Client: What is the target?

Consultant: It is adenosylcobinamide kinase from Thermodesulfobacteriota, an enzyme of vitamin B12 biosynthesis. The site is a largely helical surface centred on a stretch rich in charged side chains, with loops along its edge.

Client: The binder is an antibody Fv, and these are the sequences.

Target: MAKIILATGGSRSGKSGYTQNIAESLPGKRAFVATCPAPSEEDPEMLERVVRHQQDRFGADWDTIEEELDLQRVLREYTDVNILLIDCLTLWISNLIHQNPDISEDELTAICRELIQLSKQRGGTVIFVTNEVGCGIVPANSIARKFRDLSGRCNQAIAKGADEVIFFSCGLPLFLKK

Starting binder: VH: QVQLQESGPGLVKPSETLSLTCTVSGGSINSRNFEWGWIRQPPGKGLEWIGSIYSSGSTDYNPSLKSRVTISVDTSKNQFSLKMNSMTAADTAVYYCAREYGSYYRTNGKPSYTIIFYWGQGTLVTVSS VL: QSALTQPPSVSGAPGQRVAISCTGSSANIGAGNFVHWYQQLPRTAPKLLIYGNDYRSSGVPDRFSGSQSGTSASLVITGLQPEDEADYFCQSFDDSLDAVVFGTGTKVTVL

Here is the predicted structure of the unmutated complex.
């Protein structure tokens, strides 16, 4: 059964560097899962720029898997990959809300639980990266509030199934679950 | 919020075909993440799953009913439908439509589990001469 | 017989604990297929109560809990309230029948 790691924290908290170092210390084939949104109406090349920027960060020793919505497919189909780094679930939730504006917290929780079950059927390691968005000022508009609430439910569901949960603040890891 | 409402005849003669429609509001039937199902409940009895349809048009049916059942989707009307042939008195039941989430993580194209998140209000169908 | 079997009825006084069993087989619960629970108040549609064995649906009080062991599952209601009087159904998937299956149903009576 795969080891499941959840890394969360604010922007520029050190979690991306730390999770990359973990993945690079482990044996086997590594892939970065790019959850970038679909290109905007006027700039389809923006997606390619984002992917290229991530590839520059990781170098040639990583495969890149492009998937904005169907993480279940990635976990189910890429069985020859030993280390999956999914950075980030926060953007994936934004994509889900755009595709399914009526999605409920319970429906999202069921999807997140499926991600855990699929991960456990793998070998190697799965690393989920999220941002902590629930500690800030409550957003004024309803879509931003929904995004914040669903992100919190996703973090809870993934953390329940994860072997390790690491919170990053000020460049330092705090192990919430080990 | 997603709501489902069944419509169709409340009375069907033996040997005839039942036709029911479920209208989806507050959400889109074209969701790639969810399935649409039919469940029935004979008066005072338990629940029986009839079948489910994906937005792609792909269907799963209860094998005990499969020979008589067709489920279809009409995306232009945000509706899905049930047809059930050769009705008998044993088919008298409350019929519910539903929004479901299905997982296939263990099976070869078959759900490992199906969760029914939203149910319609139900419509009684009586089969009587 | 039915793929998932439940007691026909259970009862308790307000404040008491009741438990509802859902007995399956190696073809359903024992195959690792999840159990979900629905509450059906009189003359209403069923409503999702518990999913994935032990997750409460939004708005469900924490006096409701679910569990699974072996080929069986259980729904427990602690601190029983008059509004809990309803029919309760478990649900899973049966690999042999190739179908979604529901339990036989349990009427909870609040004395």
């Amino acid at each position: 059964m795969a080891k499941i790691i959840l890394a969360t924290g604010g922007s520029r908290s050190g979690k991306s560097g730390y999770t990359q170092n973990i993945a690079e210390s482990l044996p086997g084939k590594r892939a970065f899962v790019a959850t970038c949104p679909a290109p905007s109406e006027e700039d389809p090349e923006m997606l390619e720029r984002v992917v290229r920027h991530q590839q520059d960060r990781f170098g040639a020793d990583w495969d890149t898997i492009e998937e904005e919505l169907d993480l279940q497919r990635v976990l189910r189909e890429y069985t020859d990959v030993n280390i999956l780094l999914i950075d980030c679930l926060t953007l994936w939730i934004s994509n889900l809300i755009h595709q399914n504006p009526d999605i409920s917290e319970d429906e999202l929780t069921a999807i997140c639980r499926e991600l855990i079950q699929l991960s456990k059927q793998r070998g190697g390691t799965v690393i989920f990266v999220t941002n902590e968005v629930g500690c800030g000022i409550v957003p004024a508009n309803s879509i931003a509030r929904k995004f914040r609430d669903l992100s919190g439910r996703c973090n809870q569901a993934i953390a329940k199934g994860a072997d390790e949960v690491i919170f990053f603040s000020c460049g330092l890891p705090l192990f919430l679950k080990k | 919020q997603v709501q489902l409402q069944e419509s169709g005849p409340g009375l069907v003669k033996p040997s005839e075909t039942l036709s029911l429609t479920c209208t989806v509001s507050g959400g889109s039937i074209n969701s790639r993440n969810f399935e649409w199902g039919w469940i029935r409940q004979p008066p005072g009895k338990g629940l029986e799953w009839i079948g489910s349809i994906y937005s792609s048009g792909s269907t799963d049916y209860n094998p005990s009913l499969k020979s008589r059942v067709t489920i279809s989707v009409d995306t232009s009307k945000n509706q899905f439908s049930l047809k059930m042939n050769s009705m008998t008195a044993a088919d008298t039941a409350v019929y519910y439509c539903a929004r479901e989430y299905g997982s296939y993580y263990r099976t070869n194209g078959k759900p490992s589990y199906t969760i029914i998140f939203y149910w319609g209000q139900g419509t009684l169908v009586t089969v009587s001469s | 017989q039915s793929a998932l079997t439940q007691p026909p009825s259970v009862s308790g006084a307000p404040g008491q604990r009741v438990a509802i069993s859902c007995t399956g087989s190696s073809a359903n619960i024992g195959a690792g297929n999840f159990v979900h629970w629905y509450q059906q108040l009189p003359r209403t549609a069923p409503k999702l109560l518990i999913y994935g064995n032990d997750y409460r649906s939004s708005g469900v009080p924490d006096r409701f809990s679910g569990s699974q062991s072996g080929t069986s599952a259980s729904l427990v209601i602690t601190g029983l309230q008059p509004e809990d009087e309803a029919d309760y159904f478990c649900q899973s998937f049966d690999d042999s029948l190739d179908a979604v299956v529901f339990g036989t149903g349990t009427k909870v009576t609040v004395l």

How does it sit on the site?

Consultant: All structures and outcomes here come from computation, not experiment. Numbering is sequential along each chain. HC and LC mark the binder's heavy and light chains, and unmarked residues are the target's. HC CDR-H1 meets the loop around N100, while CDR-H3 and the LC CDR-L2 region lie along the helix from D106 to Q117. Each variant is compared with the reference, the best design so far.

Client: Rank HC Y105->D/LC D98->G against the starting design: which should bind more strongly?

Consultant: The variant is predicted to be stronger and becomes the reference. HC Y105, in CDR-H3, packs on Q117, L118 and Q121, whereas the aspartate lies against R76, plausibly drawn by its positive charge. HC S103 stops packing on E114 but gains a hydrogen bond to R76, and HC Y113 gains one to the A110 backbone. LC 98, in CDR-L3, has no steady contact either way, though the two mutations cannot be credited separately.

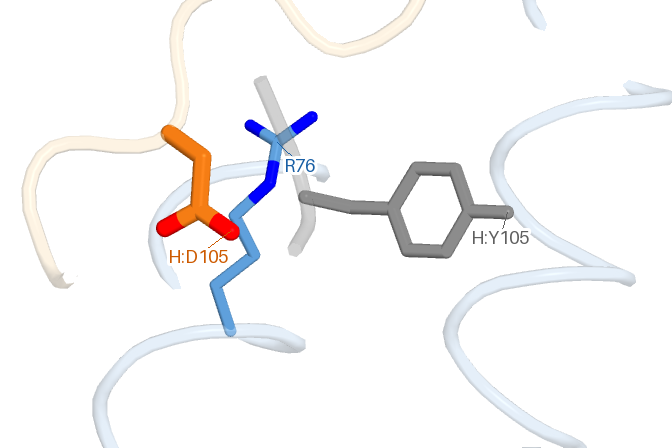
HC Y105->D beside target R76, with the old binder laid onto the new pose, the old side chain gray, the new one orange and the target blue. Only one of the repeated predictions is pictured each time, with dashes for its possible hydrogen bonds; the discussion ignores those that don't recur across predictions.

Client: What's the likely effect of HC K110->Q?

Consultant: Likely a loss in binding, so the lysine stays. It has no steady target contact from its place in CDR-H3, and the glutamine only grazes R76 and L118. HC S103 loses its hydrogen bond to R76, which hints at an indirect effect on the loop.

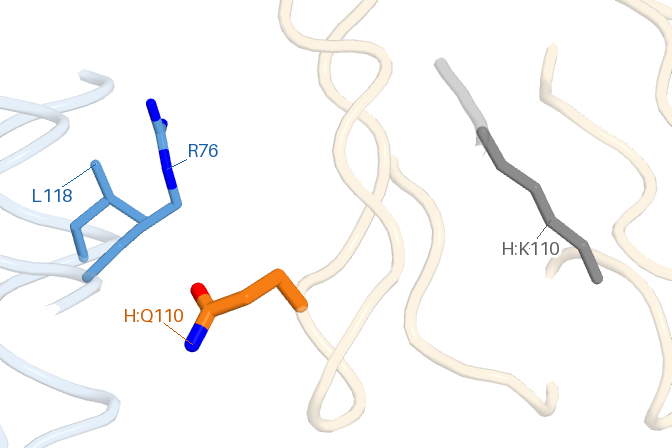
HC K110->Q near target R76 and L118, with the old binder laid onto the new pose.

Client: Is HC G27->A a stronger binder, a weaker binder, or no change?

Consultant: No change is predicted, and the glycine stays. In CDR-H1 it just brushes D102. The alanine packs on that residue, but HC V2 stops doing so, and the exchange seems to be an even one.

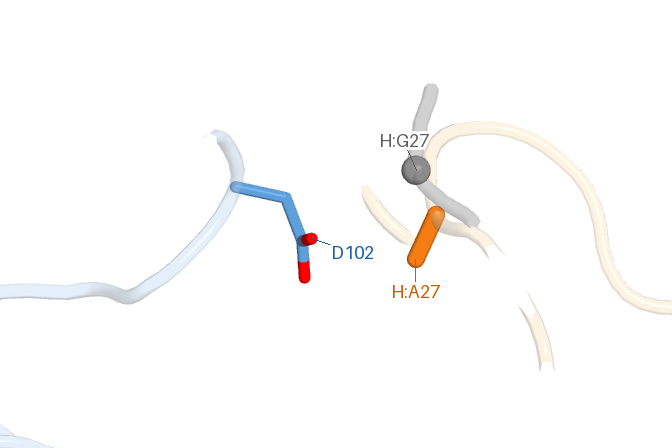
HC G27->A beside target D102.

Client: How does HC F34->Y/HC R106->Y rank against the reference?

Consultant: The reference is predicted to bind far more strongly, and the variant has no reliable pose. HC F34, in CDR-H1, packs on N100, I103 and E107, where an added hydroxyl may not fit. HC R106, in CDR-H3, forms a salt bridge with E77 that tyrosine cannot make. Either mutation could be responsible.

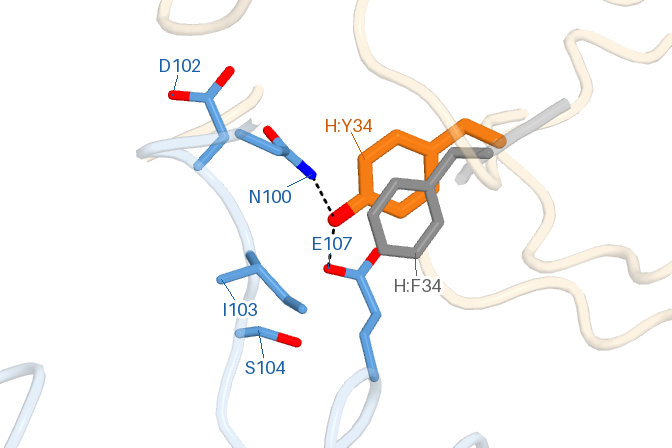
HC F34->Y among target N100, I103 and E107.

Client: What should I expect from HC G26->S/HC R32->Y?

Consultant: Likely no real change in binding, so neither CDR-H1 mutation is kept. HC 26 skims D102 in both forms. HC R32 only brushes L69, Q99 and N100, while the tyrosine packs on L69 and L96 and makes a backbone hydrogen bond to N100. HC S28 also gains a bond to D102, and HC Y118 engages S104 and E107. The contacts don't explain why these additions bring no benefit.

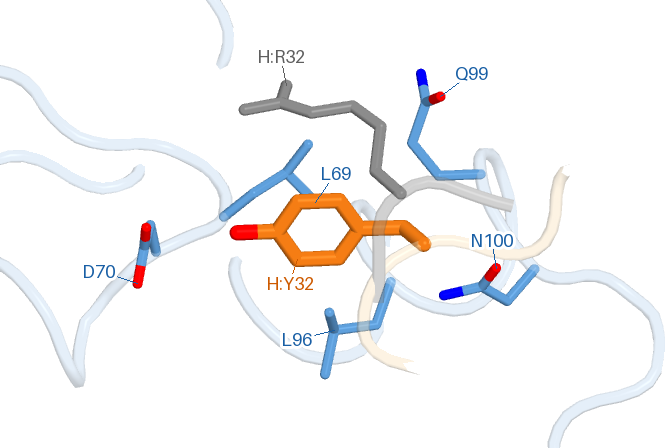
HC R32->Y near target L69, L96, Q99 and N100.

Client: Sort LC Y51->V for me: stronger, weaker or unchanged?

Consultant: A weaker binder, by prediction, so it is dropped. This framework tyrosine hydrogen bonds to D106 and packs on D106, T109 and A110. Valine is short, has no hydroxyl and hardly reaches R113. The surroundings loosen too: LC F34 leaves R113, LC Y55 leaves K160, and HC Y113 loses its bond to A110. The tyrosine appears to anchor this part of the interface.

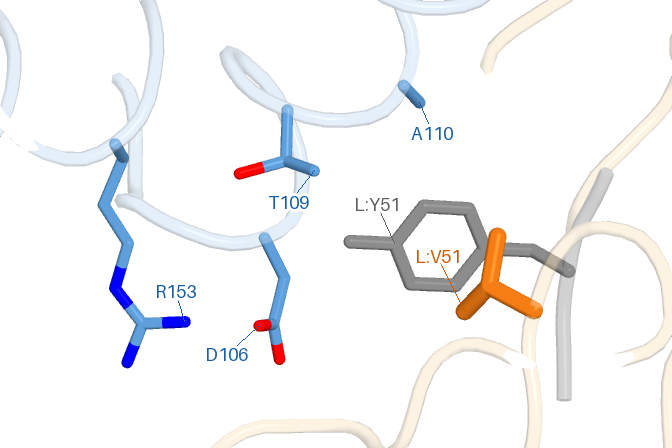
LC Y51->V facing target D106, T109, A110 and R153.

Client: Which should bind more strongly, HC S112->G or the reference?

Consultant: Neither; they look equivalent in the predictions, and the serine stays. It hydrogen bonds to R76 from CDR-H3, while glycine makes no lasting contact. That bond seems dispensable, perhaps because other residues of the loop also engage R76.

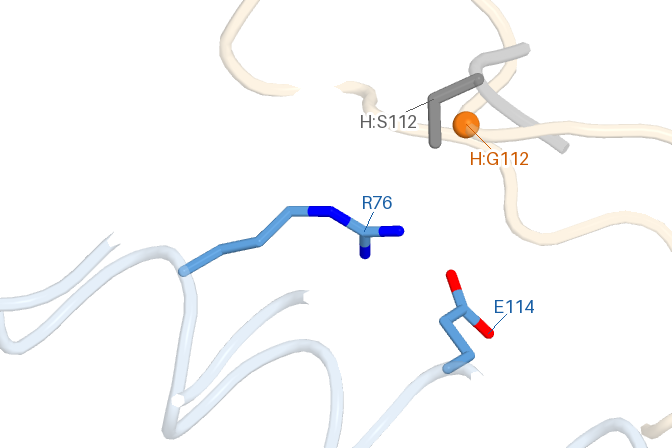
HC S112->G near target R76 and E114.

Client: What is HC F34->V/HC F117->P likely to do?

Consultant: Likely a large loss in binding, so both phenylalanines stay. HC F34 covers N100, I103 and E107, and HC F117, in CDR-H3, covers D106, E107 and A110. The variant cannot be placed with confidence. Smaller side chains probably leave gaps around E107, and proline may distort the loop, but their shares are unknown.

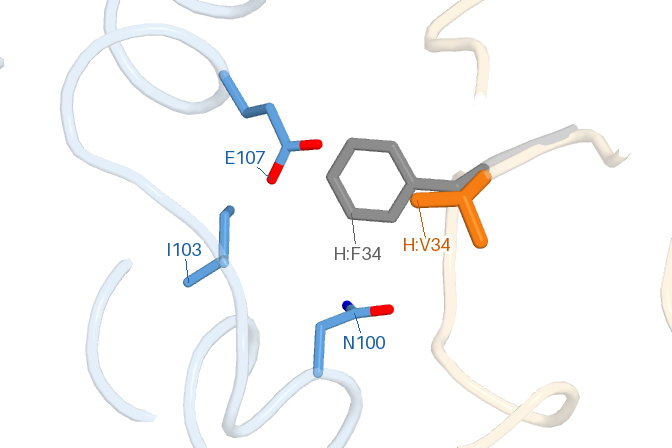
HC F34->V by target N100, I103 and E107, with the variant laid onto the earlier design's pose.

Client: Stronger, weaker or no change for HC Y101->F/HC S112->N/LC Y55->H/LC S57->E?

Consultant: A much weaker binder is predicted, with no dependable pose, and nothing is kept. HC Y101, in CDR-H3, packs on I111 and E114 and hydrogen bonds to Q72 and E114, and phenylalanine lacks its hydroxyl. HC S112 bonds to R76. In CDR-L2, LC Y55 packs on T109, R113 and K160 and bonds to the A157 backbone, which histidine may not reach. LC S57 bonds to D106, which would tend to repel glutamate. No single cause can be picked out.

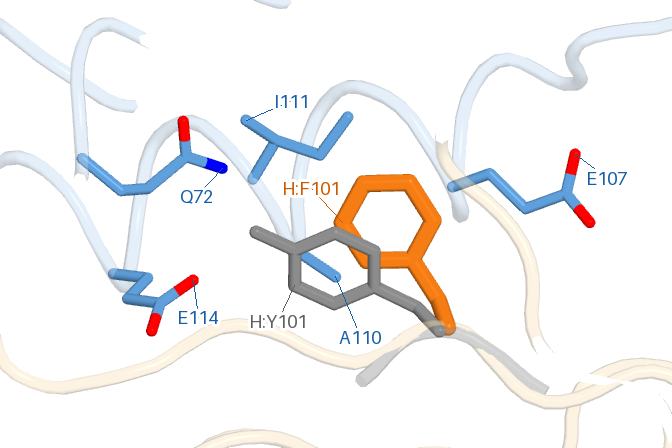
HC Y101->F near target Q72, I111 and E114, with the variant laid onto the earlier design's pose.

Client: Rank HC N33->I against the reference.

Consultant: The variant appears stronger in the predictions and becomes the new reference. The CDR-H1 asparagine hydrogen bonds to N100, whereas isoleucine packs on L96, Q99 and N100. Next door, HC R32 gains a salt bridge with E68 and packs on Q99. This mutation is made alone, so the gain belongs to it. I infer that the patch around L96 suits a branched hydrophobic side chain better than a small polar one.

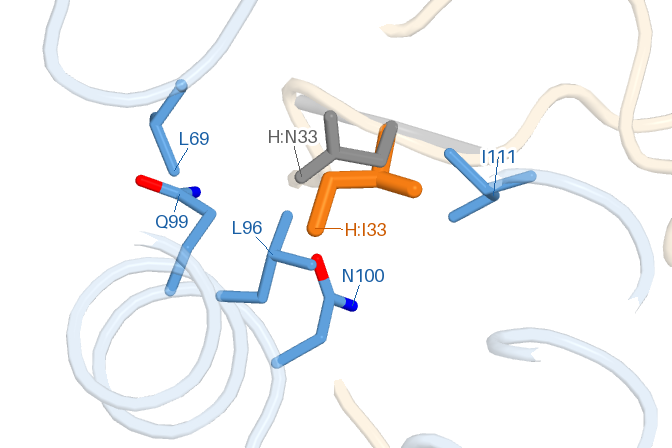
HC N33->I against target L96, Q99 and N100.

Client: What's the likely effect of HC Y113->S/HC Y118->R?

Consultant: Likely no real change in binding, and the reference stands. In CDR-H3, HC Y113 bonds to the A110 backbone and both bonds to and packs on E114, while HC Y118 grazes S104 and E107. Neither replacement holds a contact. HC S103 also loses its bond to R76, HC D105 its packing there, and LC G32 its backbone bond to Q117. It is unclear from the contacts why so much can go at no evident cost.

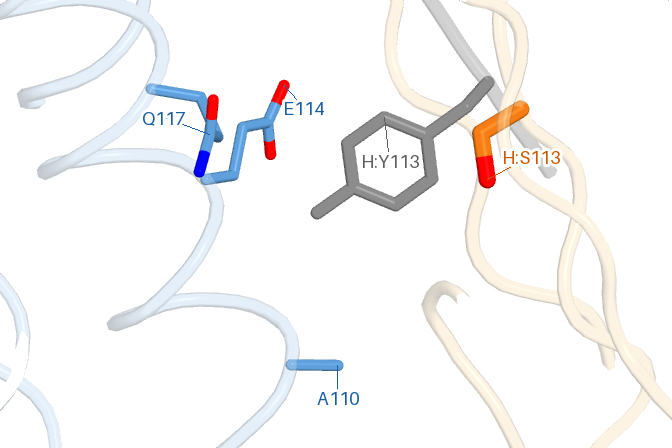
HC Y113->S near target A110, E114 and Q117.

Client: Where does HC F34->S/HC Y101->R/LC Y51->W/LC S57->A fall: stronger, weaker or unchanged?

Consultant: Far weaker in predicted binding, with no trustworthy pose, so it is set aside. Serine removes the ring that packs on I103 and E107, and arginine puts a charge where tyrosine lies on I111. Tryptophan is bulkier than LC Y51 and lacks its hydroxyl, and alanine cannot keep the side-chain bond from LC S57 to D106. Any of these might contribute.

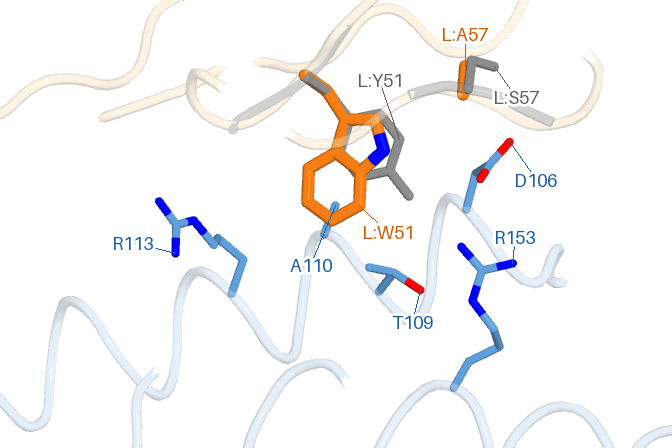
LC Y51->W/LC S57->A near target D106, T109 and A110, with the variant laid onto the earlier design's pose.

Client: Between HC D105->W/HC F117->R and the reference, which should bind more strongly?

Consultant: The reference, by a wide predicted margin, so it stays. The variant's placement is too uncertain to read contacts from. Tryptophan gives up the salt bridge that HC D105 makes with R76. Arginine might seem suited to D106 and E107, but HC F117 packs flat on them and on A110, so shape may matter more than charge there. The two effects cannot be separated.

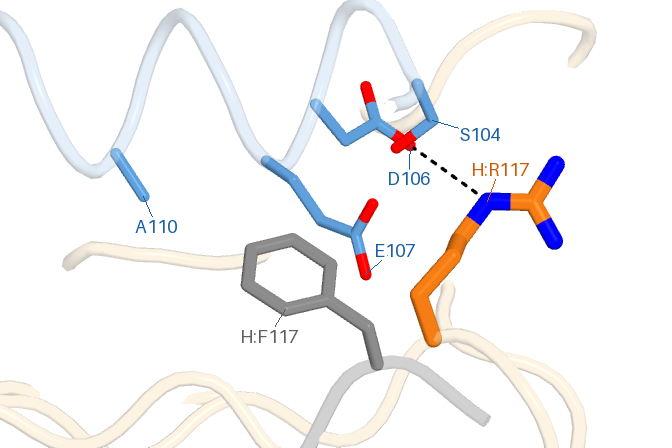
HC F117->R near target D106, E107 and A110.

Client: What is the likely result of HC E35->Q/HC P111->Y/HC I115->V/LC F93->W?

Consultant: Likely a gain in binding, and all of them pass into the reference. HC 35 is in CDR-H1, HC 111 and HC 115 are in CDR-H3, and LC 93 is in CDR-L3. Of the old residues only HC I115 brushes the target, at A110, and none of the new ones holds a contact. Elsewhere, HC R106 regains its salt bridge with E77 and LC Y51 adds a hydrogen bond to R153. The mutations may act by shaping the loops, but none can take the credit individually.

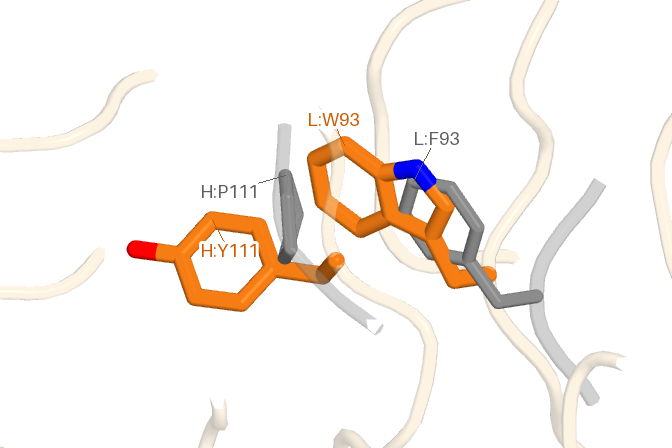
HC P111->Y/LC F93->W, with no target residue close enough to be drawn.

Client: Which bin takes HC S28->G/HC Y118->S: stronger, weaker or no change?

Consultant: No change in predicted binding, so neither is adopted. HC S28, in CDR-H1, skims N100 and D102, and HC Y118 skims S104 and E107. The smaller replacements lose these glancing contacts, which seem to contribute little.

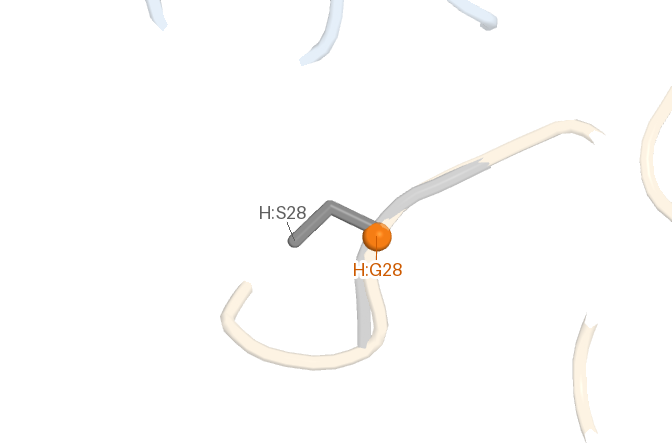
HC S28->G, with no target residue close enough to be drawn.

Client: Which design is best overall?

Consultant: The one carrying HC N33->I/HC E35->Q/HC Y105->D/HC P111->Y/HC I115->V/LC F93->W/LC D98->G. It is predicted to bind far better than the start, with a confidently modelled interface.

Its sequence is: VH: QVQLQESGPGLVKPSETLSLTCTVSGGSINSRIFQWGWIRQPPGKGLEWIGSIYSSGSTDYNPSLKSRVTISVDTSKNQFSLKMNSMTAADTAVYYCAREYGSYDRTNGKYSYTVIFYWGQGTLVTVSS VL: QSALTQPPSVSGAPGQRVAISCTGSSANIGAGNFVHWYQQLPRTAPKLLIYGNDYRSSGVPDRFSGSQSGTSASLVITGLQPEDEADYFCQSWDDSLGAVVFGTGTKVTVL

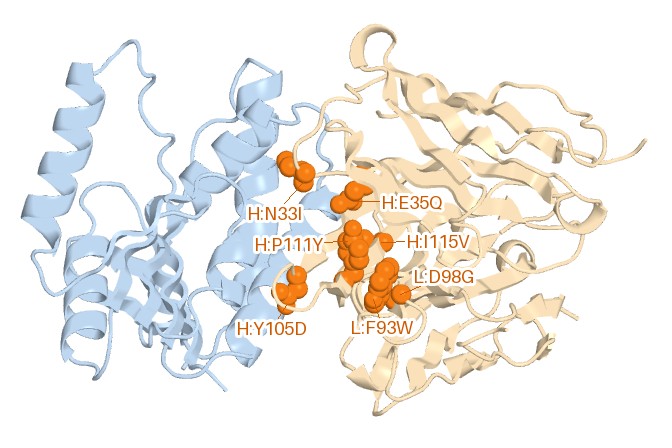
The whole final complex, with the target pale blue, the binder pale orange and the side chains that differ from the start as orange spheres.

Client: So what does this target want from a binder?

Consultant: The predictions favor a hydrophobic side chain at HC 33 against L96, and tyrosine at LC 51 to cover D106, T109 and A110. They also favor keeping lysine at HC 110, despite its lack of direct contact. Those positions have single mutations behind them.

From combined mutations, and so less certainly, they favor phenylalanines at HC 34 and HC 117 around E107, tyrosine at HC 101 for Q72 and E114, tyrosine at LC 55, and serine at LC 57 beside D106. The modelled charges are largely complementary: HC D105 with R76, HC R106 with E77, HC R32 with E68, and HC R99 with D102 and E107.

The predictions argue against shrinking LC Y51 or disturbing the aromatics at HC 34, HC 101 and HC 117, since every variant that alters one of those three fares far worse. They show little reward for the changes tried at HC 26 to 28, HC 112 and HC 118, where contacts come and go without a clear effect.